The target is the protein component of ribonuclease P from Candidatus Uhrbacteria.

Target sequence: MLSAENRLRKKKDFEILFAKGKNVFDTLYGVRFRKNMLPVSRFAFVVGTKVSKSAVVRNRIRRRLREIIRHRIFSLESGYDVAFIARVEAKNASFHVLEERMDALLKKTPFLKKDV

Starting nanobody, numbered sequentially along its chain: EVQLLESGGGLVQAGDSLRLSCAASGRTFILEAMGWFRQAPGKEREFVAAIDWSDGSTYYADSVKGRFTISRDNAKNTVYLQMNSLKPEDTAIYYCAAMIFLLDGWYLNPVYYDYWGQGTQVTVSS

Structure prediction before any mutation:
Amino acid sequence: MLSAENRLRKKKDFEILFAKGKNVFDTLYGVRFRKNMLPVSRFAFVVGTKVSKSAVVRNRIRRRLREIIRHRIFSLESGYDVAFIARVEAKNASFHVLEERMDALLKKTPFLKKDV
Amino acid sequence: EVQLLESGGGLVQAGDSLRLSCAASGRTFILEAMGWFRQAPGKEREFVAAIDWSDGSTYYADSVKGRFTISRDNAKNTVYLQMNSLKPEDTAIYYCAAMIFLLDGWYLNPVYYDYWGQGTQVTVSS
């Protein structure tokens, strides 16, 4: 589970992220991201009703995405607000496929730490 | 990237009809919705109409229901706004907008639209 300081929760912060953030895409996801003025990065995981009308299914997908990012938190730069948005194609993807595609997506972003 | 090009604006008289077009080009396969906003002089940009890309559902501002119709041509990646029974209060710059992710109610809020056209002027004289 991500710690509370790493959760993007406030509506205003979320709206600013969508108004001013940059996008990167994959077949299963989009990501919206933006530098913030904080010593930490904050993450949101968005699964809309177009992915599934079942709240149980949407919550399961959100939990899987949180797990994937939680395991990678030390590989990610601080100082970003980030939203991961599931596309319809994520509904039936296995956890392994969700992980593989997330790793591919993160390589396209500026908030994945480079090997040093 | 996605580019939006509006056309069809102009000067008309009250009661006339006008049809706006918005052609989308580029990576249009990422879009989940398109819509129209308008901005009258001295006012904030306001929602007019939107269409869901996947199921064709349409949404309208109360002020235009029954007079305006949004539609799309999937083969041409184009949306249309048919504006009937135009009134002077419909005078505004009309902006086409496109949204990558459509969630519940997001079509109303311009902050969730990722791409915008340059706008086309519609002027309705009495």

No experiment stands behind the structures or binding outcomes described here; all are computed predictions.

The first variant introduces Leu102Ile/Tyr112Ser into the template, meaning the best design so far, initially the starting nanobody. In CDR3, Leu102 rests against target Lys50 and Tyr112 against target Phe18. The result is a decline in predicted binding. The complex cannot be modelled with confidence, so the loss of aromatic contact with Phe18 is only a plausible cause.

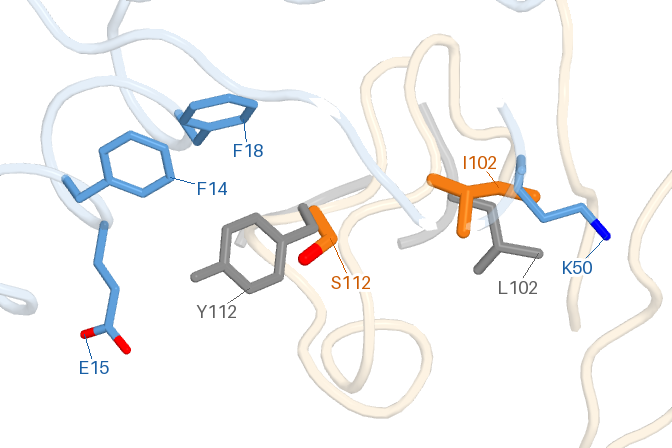
Leu102Ile/Tyr112Ser near target Phe18 and Lys50, with old side chains gray, new ones orange and target residues blue. Dashes in these pictures mark polar contacts in a single prediction; a bond that most other predictions lack is treated as absent in the text.

Phe29Trp/Ile30Leu/Asp52Asn/Ser54Tyr spans CDR1 and CDR2. Phe29 grazes target Arg87, Ile30 meets target Phe25, and Asp52 and Ser54 hold target Lys50 by a salt bridge and a hydrogen bond. This variant is predicted to associate less readily than the template. The CDR1 contacts persist and Tyr54 reaches target Val88, but both CDR2 positions release Lys50. Binder Glu32 pairs with the lysine instead, perhaps an inadequate substitute.

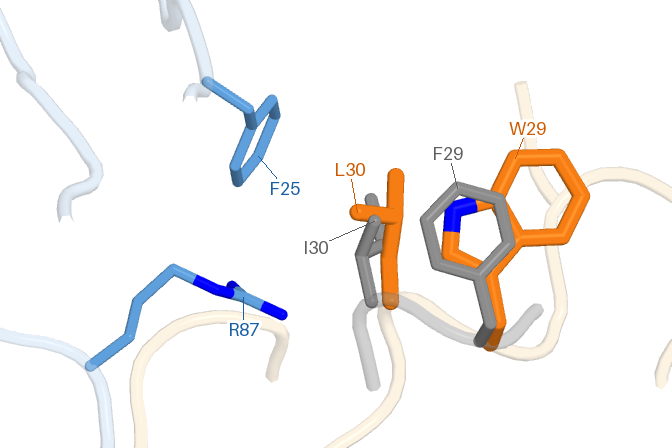
Ile30Leu and Phe29Trp beside target Phe25 and Arg87.

Ser54Arg/Ile100Leu replaces the serine bonded to target Lys50 and a CDR3 isoleucine lying against target Phe25. With these mutations in place, the binder is predicted to outperform the template by far, and succeeds it. Leu100 retains Phe25 and adds a backbone hydrogen bond to target Arg87, which also engages binder Glu32 and Phe101; the latter reaches target Tyr29 too. Since Arg54 has no stable partner, better seating around Arg87 may explain the gain, although neither mutation is isolated.

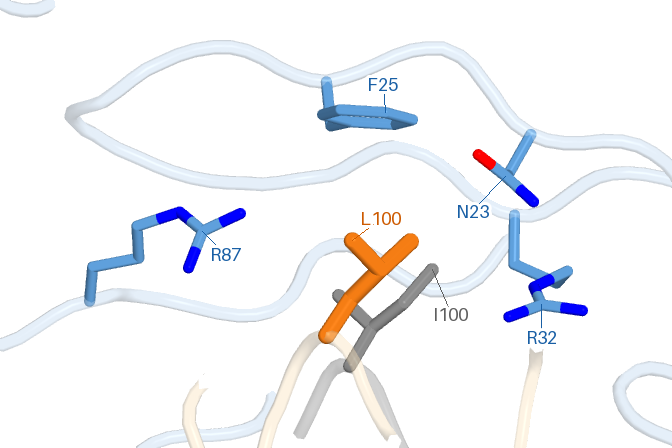
Ile100Leu beside target Phe25 and Arg87.

Asp52Glu/Leu103Met lengthens the acid paired with target Lys50 and replaces a CDR3 leucine touching target Val46 and Gly48. Following these mutations, the complex shows severely impaired binding in the prediction. Glu52 preserves the salt bridge, while Met103 keeps only Val46. Longer, more flexible side chains may cost more to immobilize, but the contacts hardly explain so large a drop.

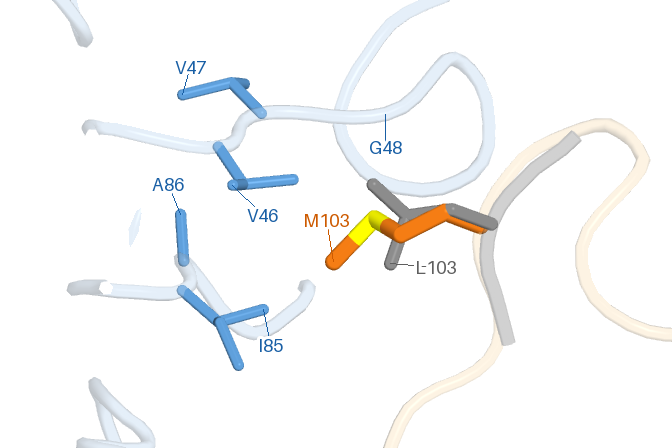
Leu103Met near target Val46, Gly48 and Ile85.

Leu102Phe/Asn109Pro alters a leucine that now only brushes target Lys50 and a CDR3 asparagine hydrogen-bonded to target Glu15. The variant is expected to rank far below the template as a binder. Phe102 settles against Lys50 and binder Trp106 gains target Val46, but the Glu15 bond disappears, as do the contacts of binder Leu103 with target Gly48 and binder Tyr112 with target Phe14. Proline's restricted backbone may distort the loop.

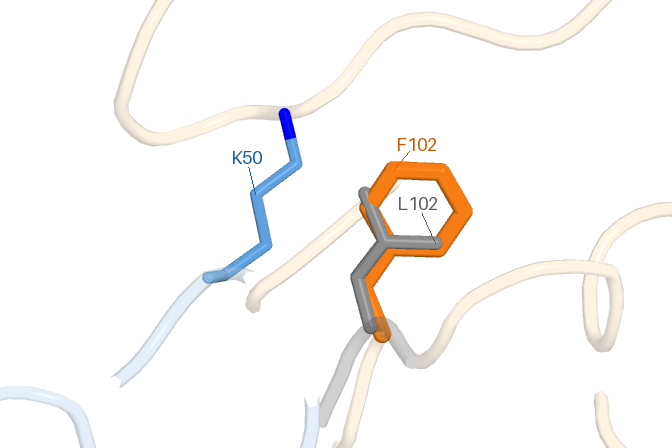
Leu102Phe beside target Lys50.

Ile30Asn/Leu100Pro changes residues that each touch target Phe25 and form a backbone hydrogen bond to target Arg87. Introducing the pair improves predicted binding, and the variant becomes the template. Both positions retain Phe25 but give up those bonds, and binder Phe101 leaves target Tyr29 and Arg87. Meanwhile, binder Arg54 meets target Lys50 and binder Asp114 bonds to target Asn23. Proline here may stiffen CDR3 in a suitable shape, though its share of the gain is unknown.

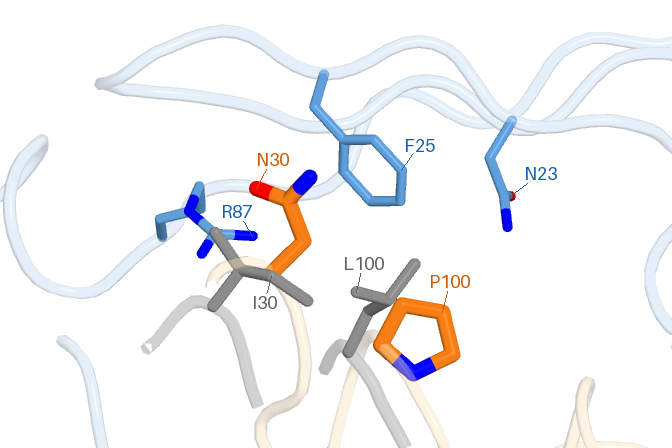
Leu100Pro and Ile30Asn near target Asn23, Phe25 and Arg87.

Asn109Lys/Tyr112Ile faces a target helix, where Asn109 skims Glu15 and Tyr112 leans on Phe18. The modelled variant associates less readily than the template. Lys109 forms a salt bridge with Glu15 and Ile112 keeps Phe18, but binder Trp106 trades Phe18 for Glu15, and binder Leu103 trades target Val46 for Phe18. The new charge pair apparently cannot offset this rearranged hydrophobic packing.

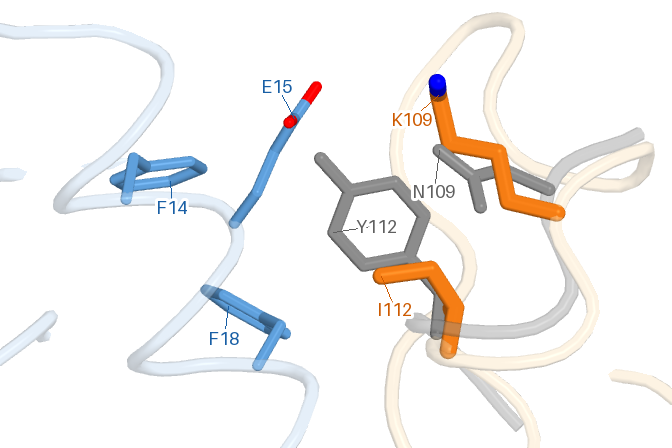
Tyr112Ile and Asn109Lys near target Phe14, Glu15 and Phe18.

Asn30Leu/Phe101Tyr replaces the asparagine on target Phe25 and the CDR3 ring covering target strand residues Phe25, Gly30 and Ile85. With both in place, the binder is predicted to underperform the template. Tyr101 leaves Phe25, hydrogen-bonds to target Asn23 and touches target Arg87, while binder positions 30 and 100 regain their backbone bonds to Arg87. Added hydrogen bonds need not help, perhaps because polar groups must first shed water.

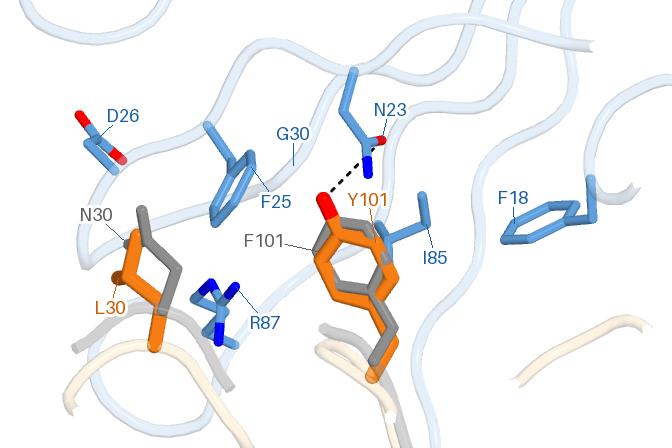
Phe101Tyr and Asn30Leu near target Asn23, Phe25, Ile85 and Arg87.

In Ser57Thr/Tyr59Phe/Pro100Val/Phe101Tyr, the original CDR2 residues lightly touch target Lys50, Pro100 sits on target Phe25, and Phe101 covers the strand patch. Following these mutations, computed binding is greatly impaired. Thr57 still grazes Lys50 and Val100 keeps Phe25, but Phe59 disengages and Tyr101 exchanges Phe25 for target Phe18. Binder Glu32 and Asp114 lose target Arg87 and Asn23, respectively, suggesting a broader shift in seating.

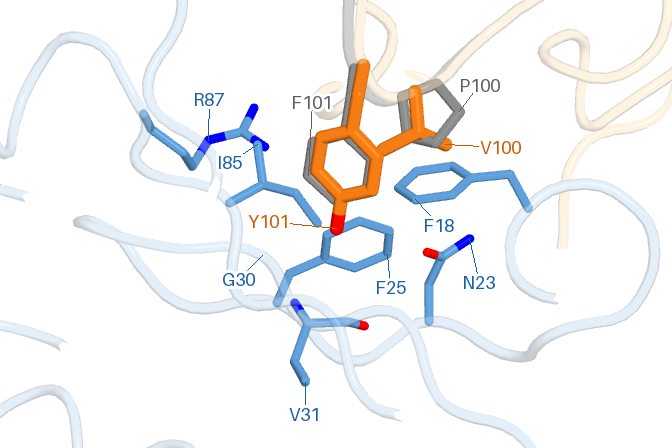
Phe101Tyr and Pro100Val near target Phe18, Phe25, Gly30 and Ile85.

Arg54Asp/Phe101Trp reverses a positive charge lying against the likewise positive target Lys50 and enlarges the ring on the strand patch. The variant's predicted binding ranks below the template's. Asp54 pairs with Lys50, and Trp101 extends to target Phe18 and Asn23. However, salt bridges from binder Glu32 to target Arg87 and from binder Asp55 to Lys50 vanish, so relieving a local repulsion may cost more elsewhere.

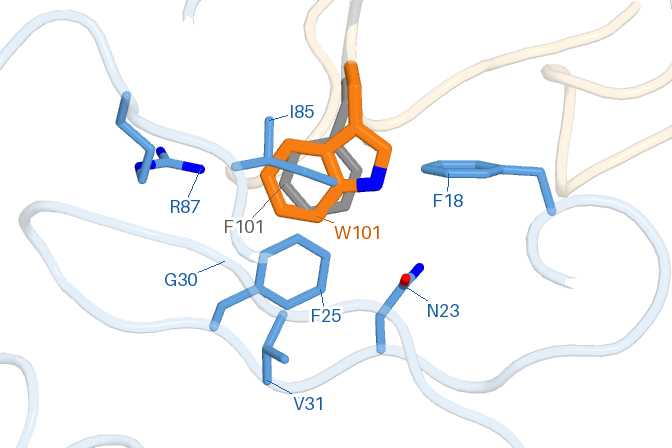
Phe101Trp among target Phe18, Asn23, Phe25, Gly30 and Ile85.

Arg54Asp/Phe101Val makes the same reversal beside target Lys50 while shrinking the residue on the strand patch. What follows is a steep decline in predicted binding, with no reliable model of the complex. Only position 101 differs from the preceding variant, suggesting that valine is too small to cover the surface an aromatic ring spans.

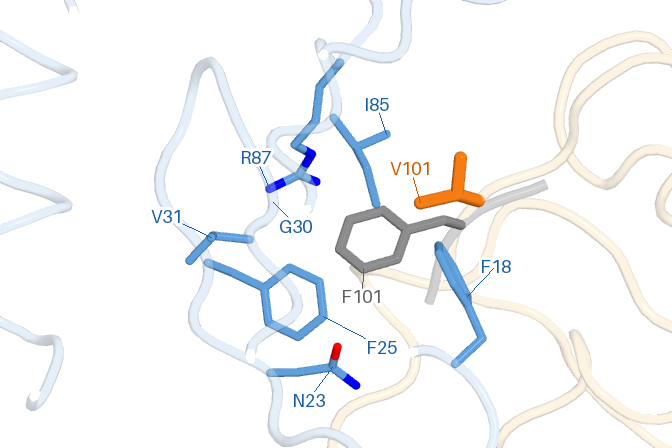
Phe101Val near target Phe25, Gly30 and Ile85.

Asn30Gly/Arg54Ser removes the side chain touching target Phe25 and restores serine in place of the arginine against target Lys50. This variant is expected to associate far less readily than the template. Ser54 hydrogen-bonds to Lys50, and target Arg87 gains a bond from the Gly30 backbone and contact with binder Phe101. Position 30 loses Phe25, however, which may contribute alongside glycine's flexibility and the missing arginine.

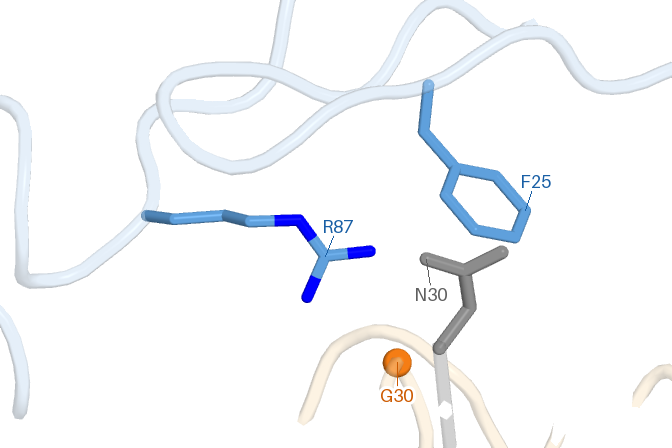
Asn30Gly beside target Phe25 and Arg87.

Phe101Trp/Leu103Asn enlarges the ring on the strand patch and puts a polar residue where leucine touches target Val46. So altered, the binder roughly matches the template in predicted binding, and the template is retained. Trp101 adds target Asn23 and Asn103 keeps Val46, now shared with binder Trp106, while binder Arg54 loses its packing against target Lys50 and nears target Arg87. Tryptophan thus seems tolerable, tentatively implicating Asp54 in the Arg54Asp/Phe101Trp decline.

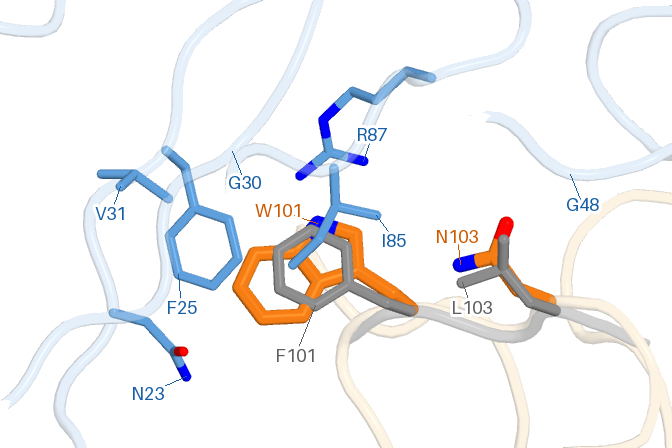
Phe101Trp/Leu103Asn near target Asn23, Phe25, Gly48 and Ile85.

Asp52Tyr/Leu102Phe/Trp106Arg/Leu108Arg replaces the acid paired with target Lys50, the CDR3 tryptophan on target Phe14 and Phe18, and two leucines currently without stable contacts. Following these mutations, the complex shows improved predicted binding, and all four are carried forward. Tyr52 and Phe102 lie against Lys50, binder Tyr59 hydrogen-bonds to it, and binder Arg54 moves to target Val88 and a salt bridge with target Glu89. Arg106 keeps only Phe14, Arg108 remains free, and binder Leu103 loses target Val46. Aromatic rings suit lysine's aliphatic stem and charged tip, which may explain the joint gain.

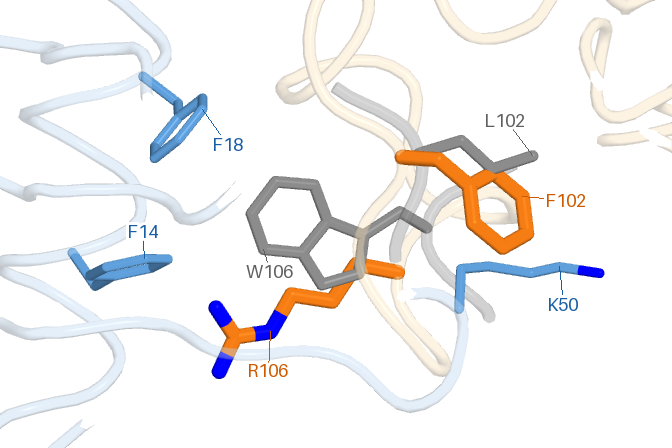
Trp106Arg and Leu102Phe near target Phe14, Phe18 and Lys50.

Tyr52Asn/Arg54Gly removes a ring from target Lys50 and the arginine from target Val88 and Glu89. The variant is predicted to rank below the template as a binder. Neither replacement finds a lasting partner, and binder Asp55, Ser57 and Tyr59 all release Lys50, which pairs with binder Glu32 instead. The larger side chains probably help organize CDR2 around the lysine.

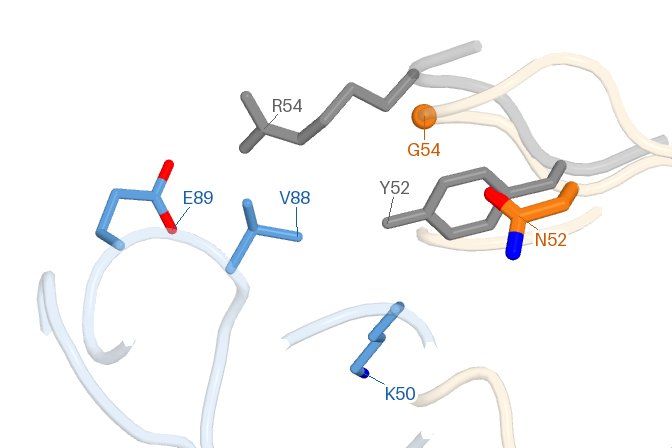
Arg54Gly and Tyr52Asn near target Lys50, Val88 and Glu89.

Asn30Tyr/Phe102Glu enlarges the residue on target Phe25 and exchanges a ring on target Lys50 for an acid. Introducing both lowers predicted binding. Tyr30 adds target Arg87, while Glu102 touches target Gly48 and Lys50 and hydrogen-bonds to the backbone of target Thr49. These added contacts do not explain the decline; the cost of partly burying a carboxylate is one possibility.

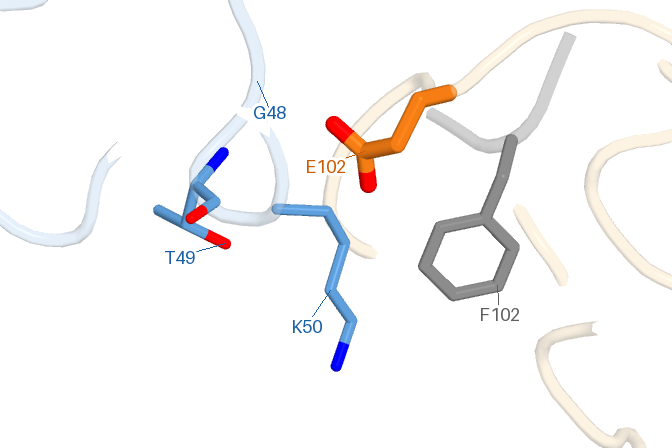
Phe102Glu beside target Gly48, Thr49 and Lys50.

Tyr52Lys/Val111Arg places positive charges where tyrosine meets target Lys50 and a CDR3 valine meets target Ala19. The modelled variant associates far less readily than the template. Lys52 makes no lasting contact, and Lys50 again abandons binder Asp55, Ser57 and Tyr59 for Glu32. Arg111 merely brushes target Phe18 and Ala19. Charge repulsion and the loss of a compact hydrophobic contact probably both contribute.

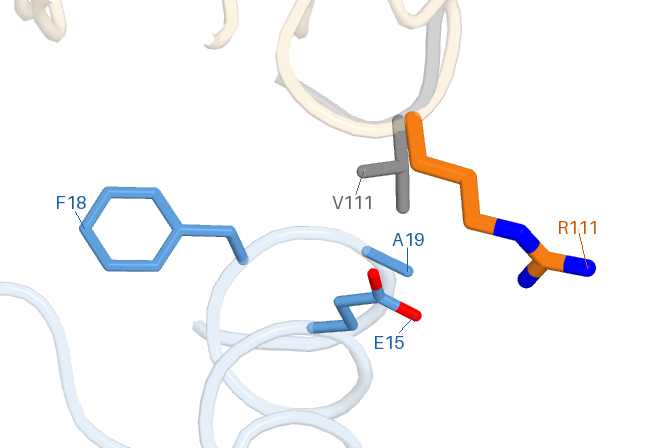
Val111Arg near target Glu15, Phe18 and Ala19.

The best design overall carries Ile30Asn/Asp52Tyr/Ser54Arg/Ile100Pro/Leu102Phe/Trp106Arg/Leu108Arg. It is predicted to bind far better than the starting nanobody, and its interface is modelled with confidence.

Final sequence: EVQLLESGGGLVQAGDSLRLSCAASGRTFNLEAMGWFRQAPGKEREFVAAIYWRDGSTYYADSVKGRFTISRDNAKNTVYLQMNSLKPEDTAIYYCAAMPFFLDGRYRNPVYYDYWGQGTQVTVSS

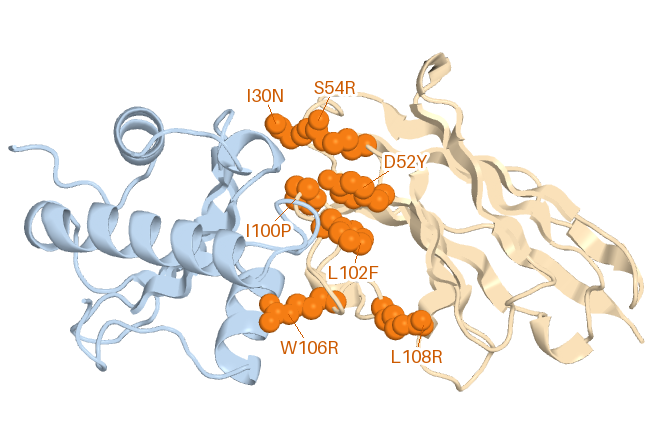
The final complex, with the target pale blue, the binder pale orange and side chains that differ from the start as orange spheres.

The predictions favor a binder that surrounds target Lys50 with aromatic rings at positions 52 and 102 and polar partners at Asp55, Ser57 and Tyr59, while binder Asp104 holds neighboring target Thr49. On the target strands, they favor Asn30 and Pro100 against target Phe25, with phenylalanine, or possibly tryptophan, at binder position 101. Binder Leu103, Val111 and Tyr112 supply hydrophobic cover for the target helix bearing Phe14, Phe18 and Ala19. Complementary charges complete the interface, pairing binder Glu32, Arg54 and Asp114 with target Arg87, Glu89 and Arg32, respectively.

The predictions disfavor variants that replace binder Arg54, put asparagine, glutamate or lysine at 52, put valine or tyrosine at 101, or remove the ring at 112. Because the mutations come in groups, most of these preferences remain inferences. Throughout, an added hydrogen bond or salt bridge does little for predicted binding when the surrounding packing and polar network suffer.